# Side-chain edits in a nanobody against a SWIM-type domain protein

The nanobody covers a mostly helical surface near the N-terminus of its target, a SWIM-type domain-containing protein from the TACK group of archaea. The surface combines a row of glutamates with a patch of leucines and valines.

Target sequence: MSILSELGLTLDEECVERLEKALEAVHEGRVKKYVFKPSGRVVWIVVGKTRDYWVIPRLYCTCNDFYINVVSRRKNVLCYHIIAQAVAEKTGKYEVFEVSDEEGVKLEEEWRRVED

Starting binder: QVKLEESGGGSVQAGGSLRLSCAASGHTSSQISMGWFRQVPGKEREGVARITPELNLAWYADSVRDRFTISQDNAKNTVYLQMNSLKLEDTAIYYCTLREFDSRTGDSLEKVWGQGTQVTVSS

Modelled complex:
Amino acid sequence: MSILSELGLTLDEECVERLEKALEAVHEGRVKKYVFKPSGRVVWIVVGKTRDYWVIPRLYCTCNDFYINVVSRRKNVLCYHIIAQAVAEKTGKYEVFEVSDEEGVKLEEEWRRVED
Amino acid sequence: QVKLEESGGGSVQAGGSLRLSCAASGHTSSQISMGWFRQVPGKEREGVARITPELNLAWYADSVRDRFTISQDNAKNTVYLQMNSLKLEDTAIYYCTLREFDSRTGDSLEKVWGQGTQVTVSS
Repeated sequence: MSILSELGLTLDEECVERLEKALEAVHEGRVKKYVFKPSGRVVWIVVGKTRDYWVIPRLYCTCNDFYINVVSRRKNVLCYHIIAQAVAEKTGKYEVFEVSDEEGVKLEEEWRRVED
Repeated sequence: QVKLEESGGGSVQAGGSLRLSCAASGHTSSQISMGWFRQVPGKEREGVARITPELNLAWYADSVRDRFTISQDNAKNTVYLQMNSLKLEDTAIYYCTLREFDSRTGDSLEKVWGQGTQVTVSS
């Protein structure tokens, strides 16, 4: 199944631009999978220039682009971070970090509180 | 550093065909995307066709869909634009583009543009 079908996307010019940015992020090693121990919780992070973005696969991203285009304007598009996570997972091109649940609490607070 | 050289442009009667080629030289990296844009003097450059080989996806502008086909040779050194059923409104300067990732530095490279090749369609 193609990335487009899995994400429910239509291939238009805006989508191509976002696919290109997603591929750049994947190749730059910016997609990271955090696995917390012993709970087994998983968090996906896409690293940006000024902050990190929390991605819930296929559903949500903490970035402004997701809020503006998906939530506010209700466009059938996804931010490049969500696309990058999906591409990375499909191709295996992501880094895995195992951290304790205790350390994870601090990381999750930072990810939730990202300020521009 | 990567250089792009377009060829295959020229004059053709409406309804005819042309095949543009874009030769890439000096690349040392993985290709993220490549494609064609066109520009009519005094207007903004518009996308014509683009491919993302890693994802096996090709996009076409609505104005050229089903008439133009973008492809790449097996060696990944040349990108083609087959233009069929040409119309007067296809007259423009056509530019090839390439975006790469440099595995040596770990950075995405800025989009590279060719010099452009003129396509003129006459009645």

All structures and binding outcomes here are computer predictions, not measurements. Residues are numbered sequentially along each chain, without an antibody numbering scheme. Each mutant is made from, and compared with, the current lead, which is initially the starting binder.

## 1. S30→I

Binder S30, in CDR1, only grazes target H27. The S30→I mutant looks like an improvement in predicted binding and becomes the current lead. I30 packs against H27, and binder L55 gains contact with target L19. The larger nonpolar side chain probably covers the histidine ring better than serine can.

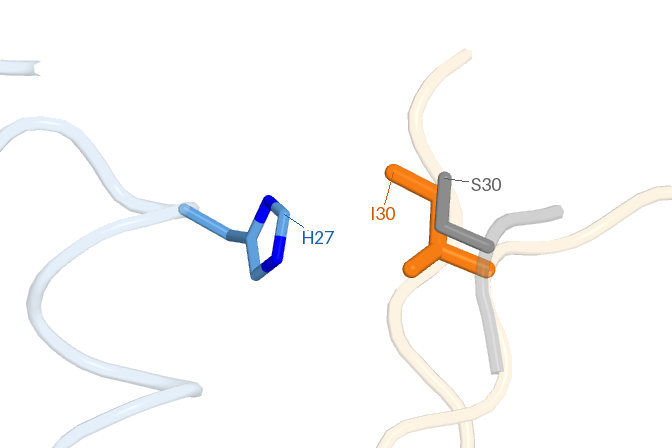
S30→I beside target H27, with the old side chain in gray, the new one in orange and target residues in blue. Only one of the repeated predictions is pictured each time, with dashes for its possible hydrogen bonds; the discussion ignores those that don't recur across predictions.

## 2. D107→P

Binder D107, in CDR3, has no stable contact with the target. The predicted change in binding for D107→P is a decrease. P107 reaches target E24 and E28, but binder S108 loses its E24 packing and its hydrogen bond to E28, and L55 leaves target L19. Proline's rigid backbone may reshape the loop at its neighbour's expense.

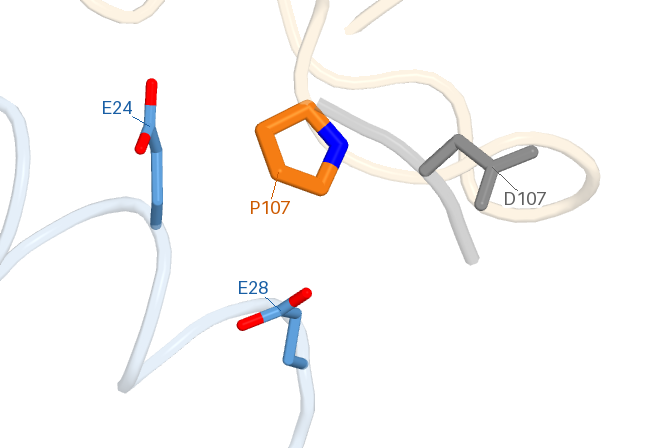
D107→P near target E24 and E28, with the old binder superimposed on the new pose.

## 3. F101→Y

Binder F101, in CDR3, rests against target H27 and E28. The computed verdict on F101→Y is reduced binding. Y101 keeps only the E28 contact. The edit adds just a hydroxyl, which may be costly to accommodate where a nonpolar ring fits.

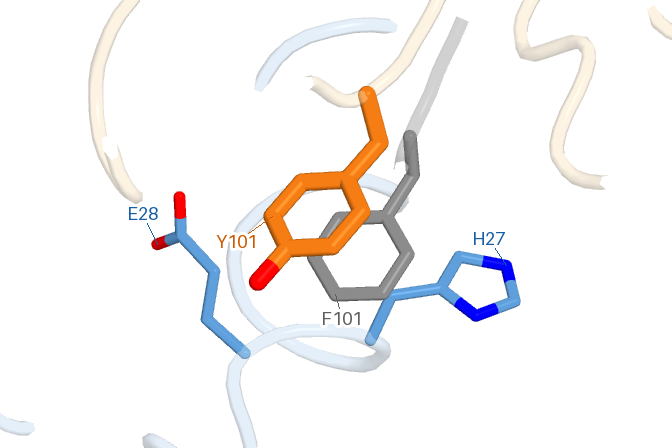
F101→Y beside target H27 and E28.

## 4. F101→Y and D107→P

This mutant combines the two CDR3 edits, replacing the ring on target H27 and E28 and the aspartate that has no regular partner. Its modelled hold on the target is much looser. Y101 touches both H27 and E28 here, so losing H27 cannot be tyrosine's whole problem. P107 meets target E24, while binder S108 again loses its E24 packing and E28 hydrogen bond, and binder R50 loses its salt bridge to target E17. The two separate penalties appear to accumulate.

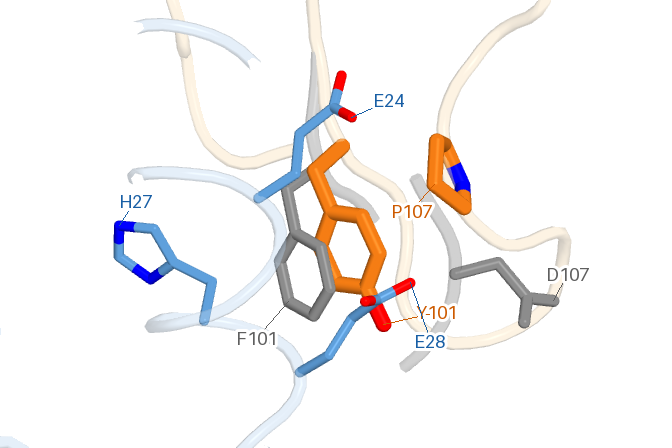
F101→Y and D107→P with target E24, H27 and E28.

## 5. I32→R

Binder I32, in CDR1, lies against target E20, L23 and E24. The prediction places I32→R far below the current lead. No reliable binding geometry emerges, so new contacts cannot be assigned. Despite the nearby glutamates, the site probably needs a compact nonpolar group more than a long, charged one.

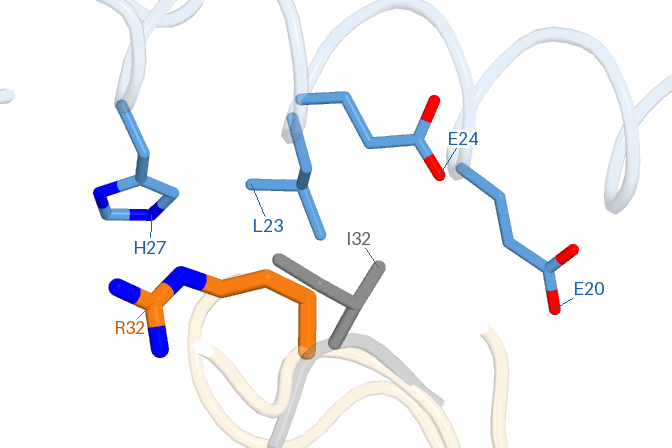
I32→R with target E20, L23, E24 and H27.

## 6. K111→A

Binder K111, in CDR3, makes no persistent contact with the target. In the model, the K111→A mutant looks essentially unchanged in binding, and the edit is not kept. A111 also stays clear of the target, suggesting that this lysine contributes little even against an acidic surface.

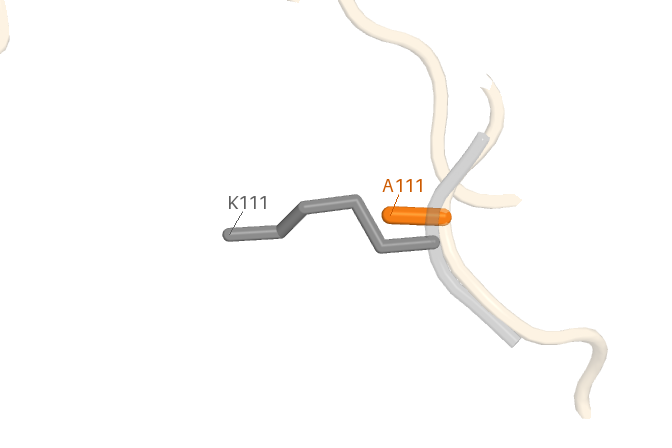
K111→A, with no target residue near enough to be drawn.

## 7. L55→W

Binder L55, in CDR2, sits on the hydrophobic patch formed by target L19, L23 and V87. For L55→W, the predicted change in binding is a large decrease. The model cannot place this mutant with confidence. Tryptophan is hydrophobic too, but its broad, rigid ring is probably too big for the space.

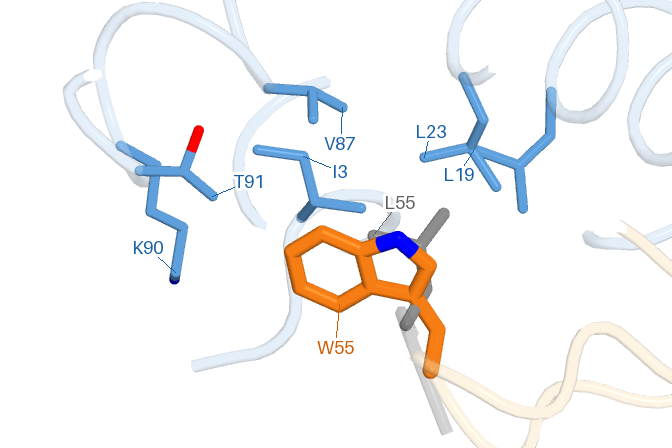
L55→W with target I3, L19, L23, V87, K90 and T91.

## 8. I32→F

This edit puts an aromatic ring in place of the binder isoleucine that touches target E20, L23 and E24. The computed verdict is greatly reduced binding. Again, no dependable pose is found. Since both charged and nonpolar replacements fare badly, size or shape is the likely constraint at position 32.

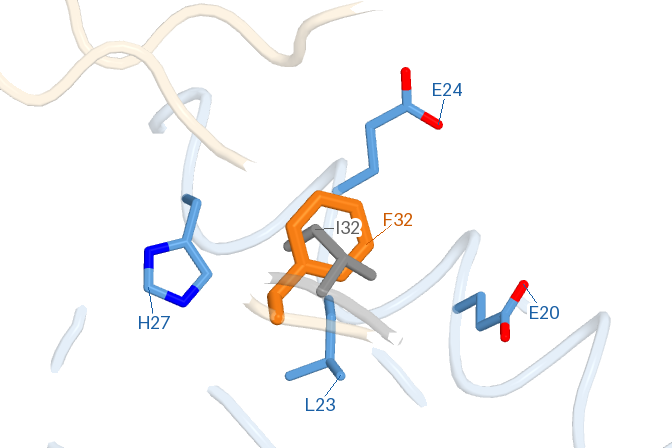
I32→F with target E20, L23, E24 and H27.

## 9. R50→K and F101→L

Binder R50, in CDR2, packs against target V16 and forms salt bridges with E17 and E20, while F101 contacts target H27 and E28. With both edits, the predicted hold is looser. K50 keeps V16 but pairs with target E13 instead, and L101 keeps H27 but trades E28 for E24. Binder L55 loses target L19, and S108 loses its E24 packing. Lysine may span two carboxylates less well than arginine, and leucine lacks a flat ring, but their effects cannot be separated.

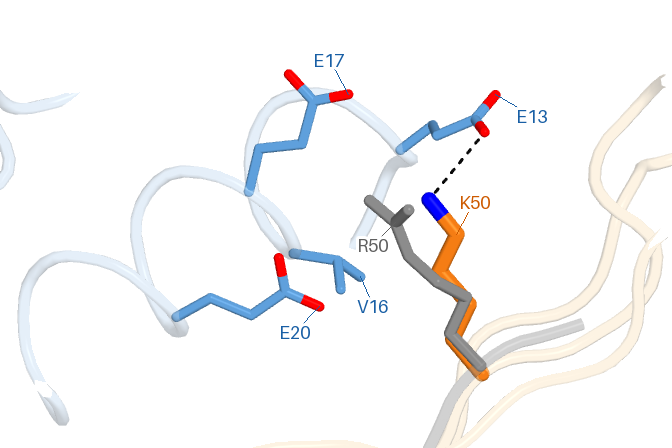
R50→K with target E13, V16, E17 and E20.

## 10. L55→Q and F101→Y

Binder L55 covers target L19, L23 and V87, and F101 covers H27 and E28. The model puts the L55→Q, F101→Y mutant far below the current lead. Its placement on the target is uncertain. F101→Y alone costs less, so the polar glutamine probably adds a penalty by facing a hydrophobic patch.

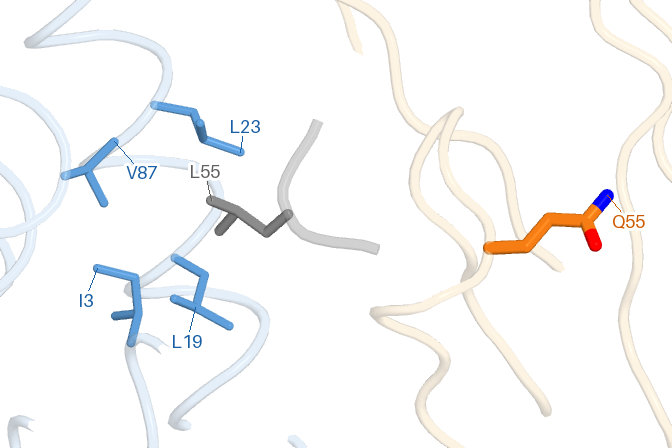
L55→Q near target I3, L19, L23 and V87, with the mutant superimposed on the earlier design's pose.

## 11. R99→Y and S108→Y

In CDR3, binder R99 forms salt bridges with target E20 and E24, while S108 packs against E24 and hydrogen-bonds to E28. The double tyrosine mutant looks like a step backward in predicted binding. Y99 merely packs against E20, and Y108 has no lasting contact. Binder L109 gains target E24 as I32 loses it. The missing salt bridges and hydrogen bond plausibly explain the decline, though neither edit is tested alone.

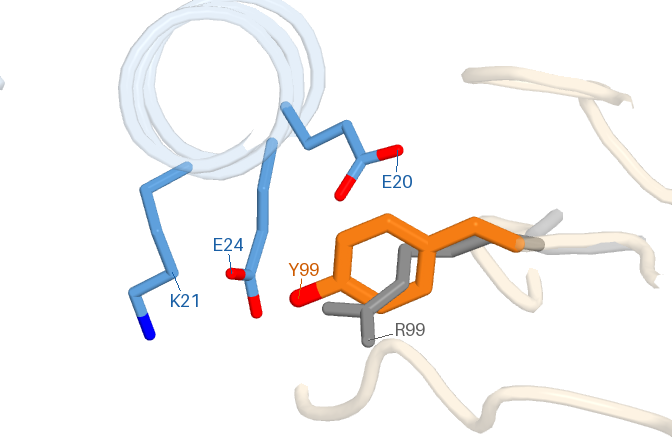
R99→Y with target E20, K21 and E24.

## 12. G106→D

Binder G106, in CDR3, makes marginal contact with target E28. For G106→D, binding is expected to decrease. D106 remains just as peripheral, and binder S108 even gains a hydrogen bond to target E24, so the contacts do not explain the result. Repulsion from the glutamates or loss of glycine's backbone freedom may contribute.

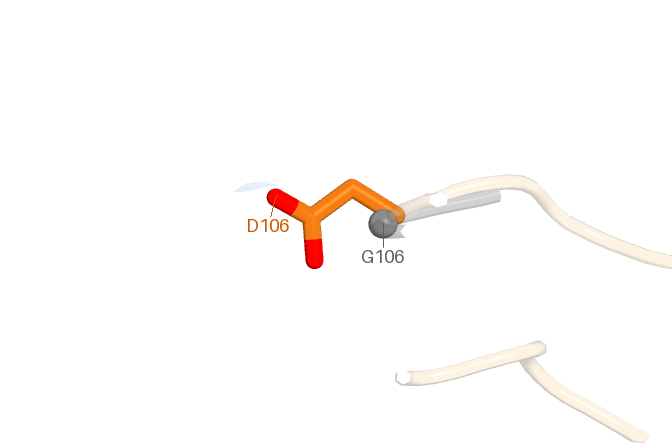
G106→D, with no target residue within drawing range.

## 13. L55→T and R99→K

Binder L55 lies on target L19, L23 and V87, and R99 bridges target E20 and E24. The modelled verdict on this pair of edits is reduced binding. T55 only brushes the two leucines and K99 pairs with E24 alone, although binder T52 gains target L19. Threonine is probably too short for the patch, and lysine less able to engage two acids; either could account for the loss.

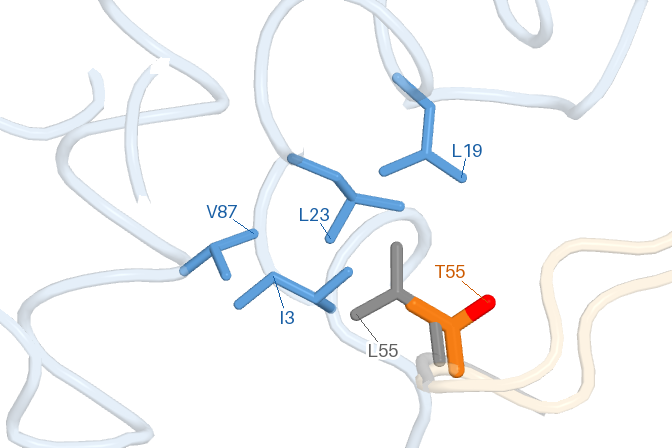
L55→T with target I3, L19, L23 and V87.

## 14. R50→L and A58→G

Binder R50 contacts target V16, E17 and E20, while A58, also in CDR2, skims target L11. The mutant's predicted hold is neither tighter nor looser, and the edits are not kept. The binder shifts position: L50 retains only V16, G58 has no consistent contact, E54 loses target L23, and L55 loses L19 and L23. In the binder framework, F37 now packs against target E13 and V16, and R45 forms a salt bridge with E13. These gains may offset the losses.

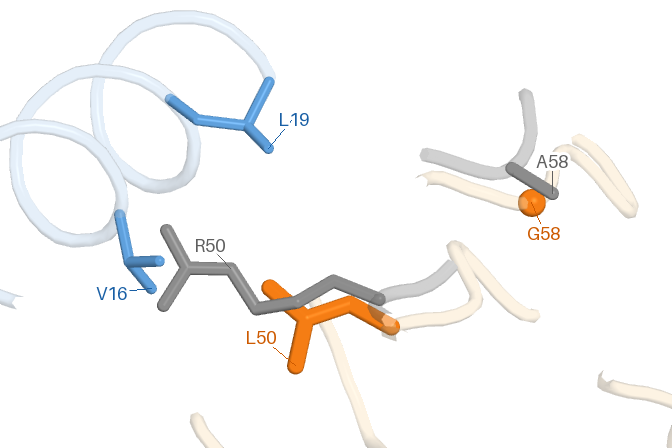
R50→L and A58→G near target V16 and L19, with the old binder superimposed on the new pose.

## 15. T52→I and L57→I

In CDR2, binder T52 contacts target L23, and L57 contacts target L4. The prediction places this mutant above the current lead, and both edits are carried forward. I52 packs against target L19 instead of L23, and I57 touches both L4 and L11. Binder I32 loses target E24, and R50 loses its E17 salt bridge. Better nonpolar coverage of the leucines probably outweighs these losses, but neither edit can be credited individually.

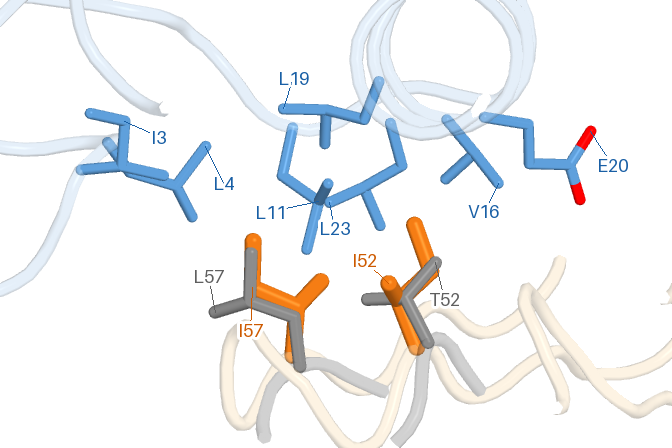
T52→I and L57→I with target I3, L4, L11, V16, L19, E20 and L23.

## 16. S33→N

Binder S33, in CDR1, packs against target E20 and hydrogen-bonds to it. The S33→N mutant looks like a large step backward in computed binding and is dropped. N33 still touches E20 but lacks the hydrogen bond. Binder I30 loses target H27, I32 loses E20, R99 switches from E24 to E17, and F101 gains E24. The larger amide probably crowds a site suited to a small hydroxyl, displacing its neighbours.

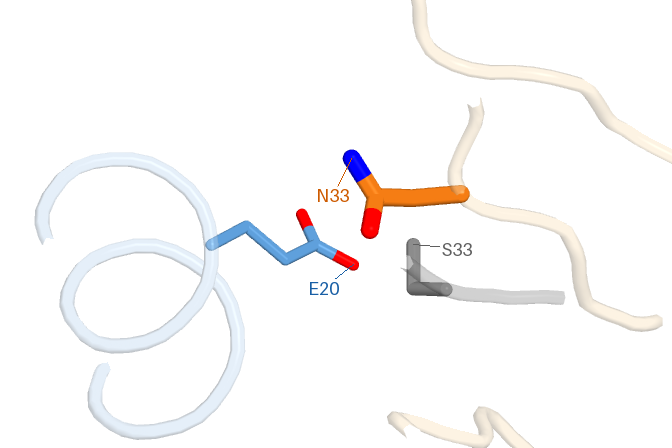
S33→N beside target E20.

## The resulting design

The best design carries S30→I, T52→I and L57→I. It has a confidently modelled interface and is predicted to bind far better than the starting binder.

Final binder: QVKLEESGGGSVQAGGSLRLSCAASGHTSIQISMGWFRQVPGKEREGVARIIPELNIAWYADSVRDRFTISQDNAKNTVYLQMNSLKLEDTAIYYCTLREFDSRTGDSLEKVWGQGTQVTVSS

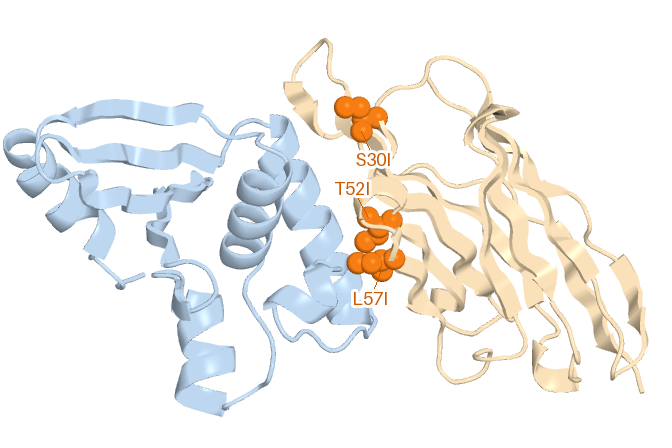
The final complex, with the target in pale blue, the binder in pale orange and side chains that differ from the start as orange spheres.

## What the target wants from a binder

On the hydrophobic patch, the predictions favor medium-sized aliphatic side chains: binder I52 on target L19, L55 on L19, L23 and V87, and I57 on L4 and L11. Binder W59, never edited, covers target L11, D12, E13 and V16.

Along the acidic helix, they favor the small hydroxyl of binder S33 on target E20, with compact I32 against E20 and L23. Binder R50 pairs with target E13 and E20, and R99 with E20 and E24. The evidence for these arginines comes only from double mutants, one of which tolerates losing R50 in a shifted pose.

Around target H27 and E28, the predictions favor nonpolar cover from binder I30 and F101. Binder S108 hydrogen-bonds to E28, and the unedited E54 pairs with target H27 and K93.

The predictions argue against larger side chains at binder positions 32 and 33, bulky or polar ones at 55, tyrosine at 101, aspartate at 106 and proline at 107.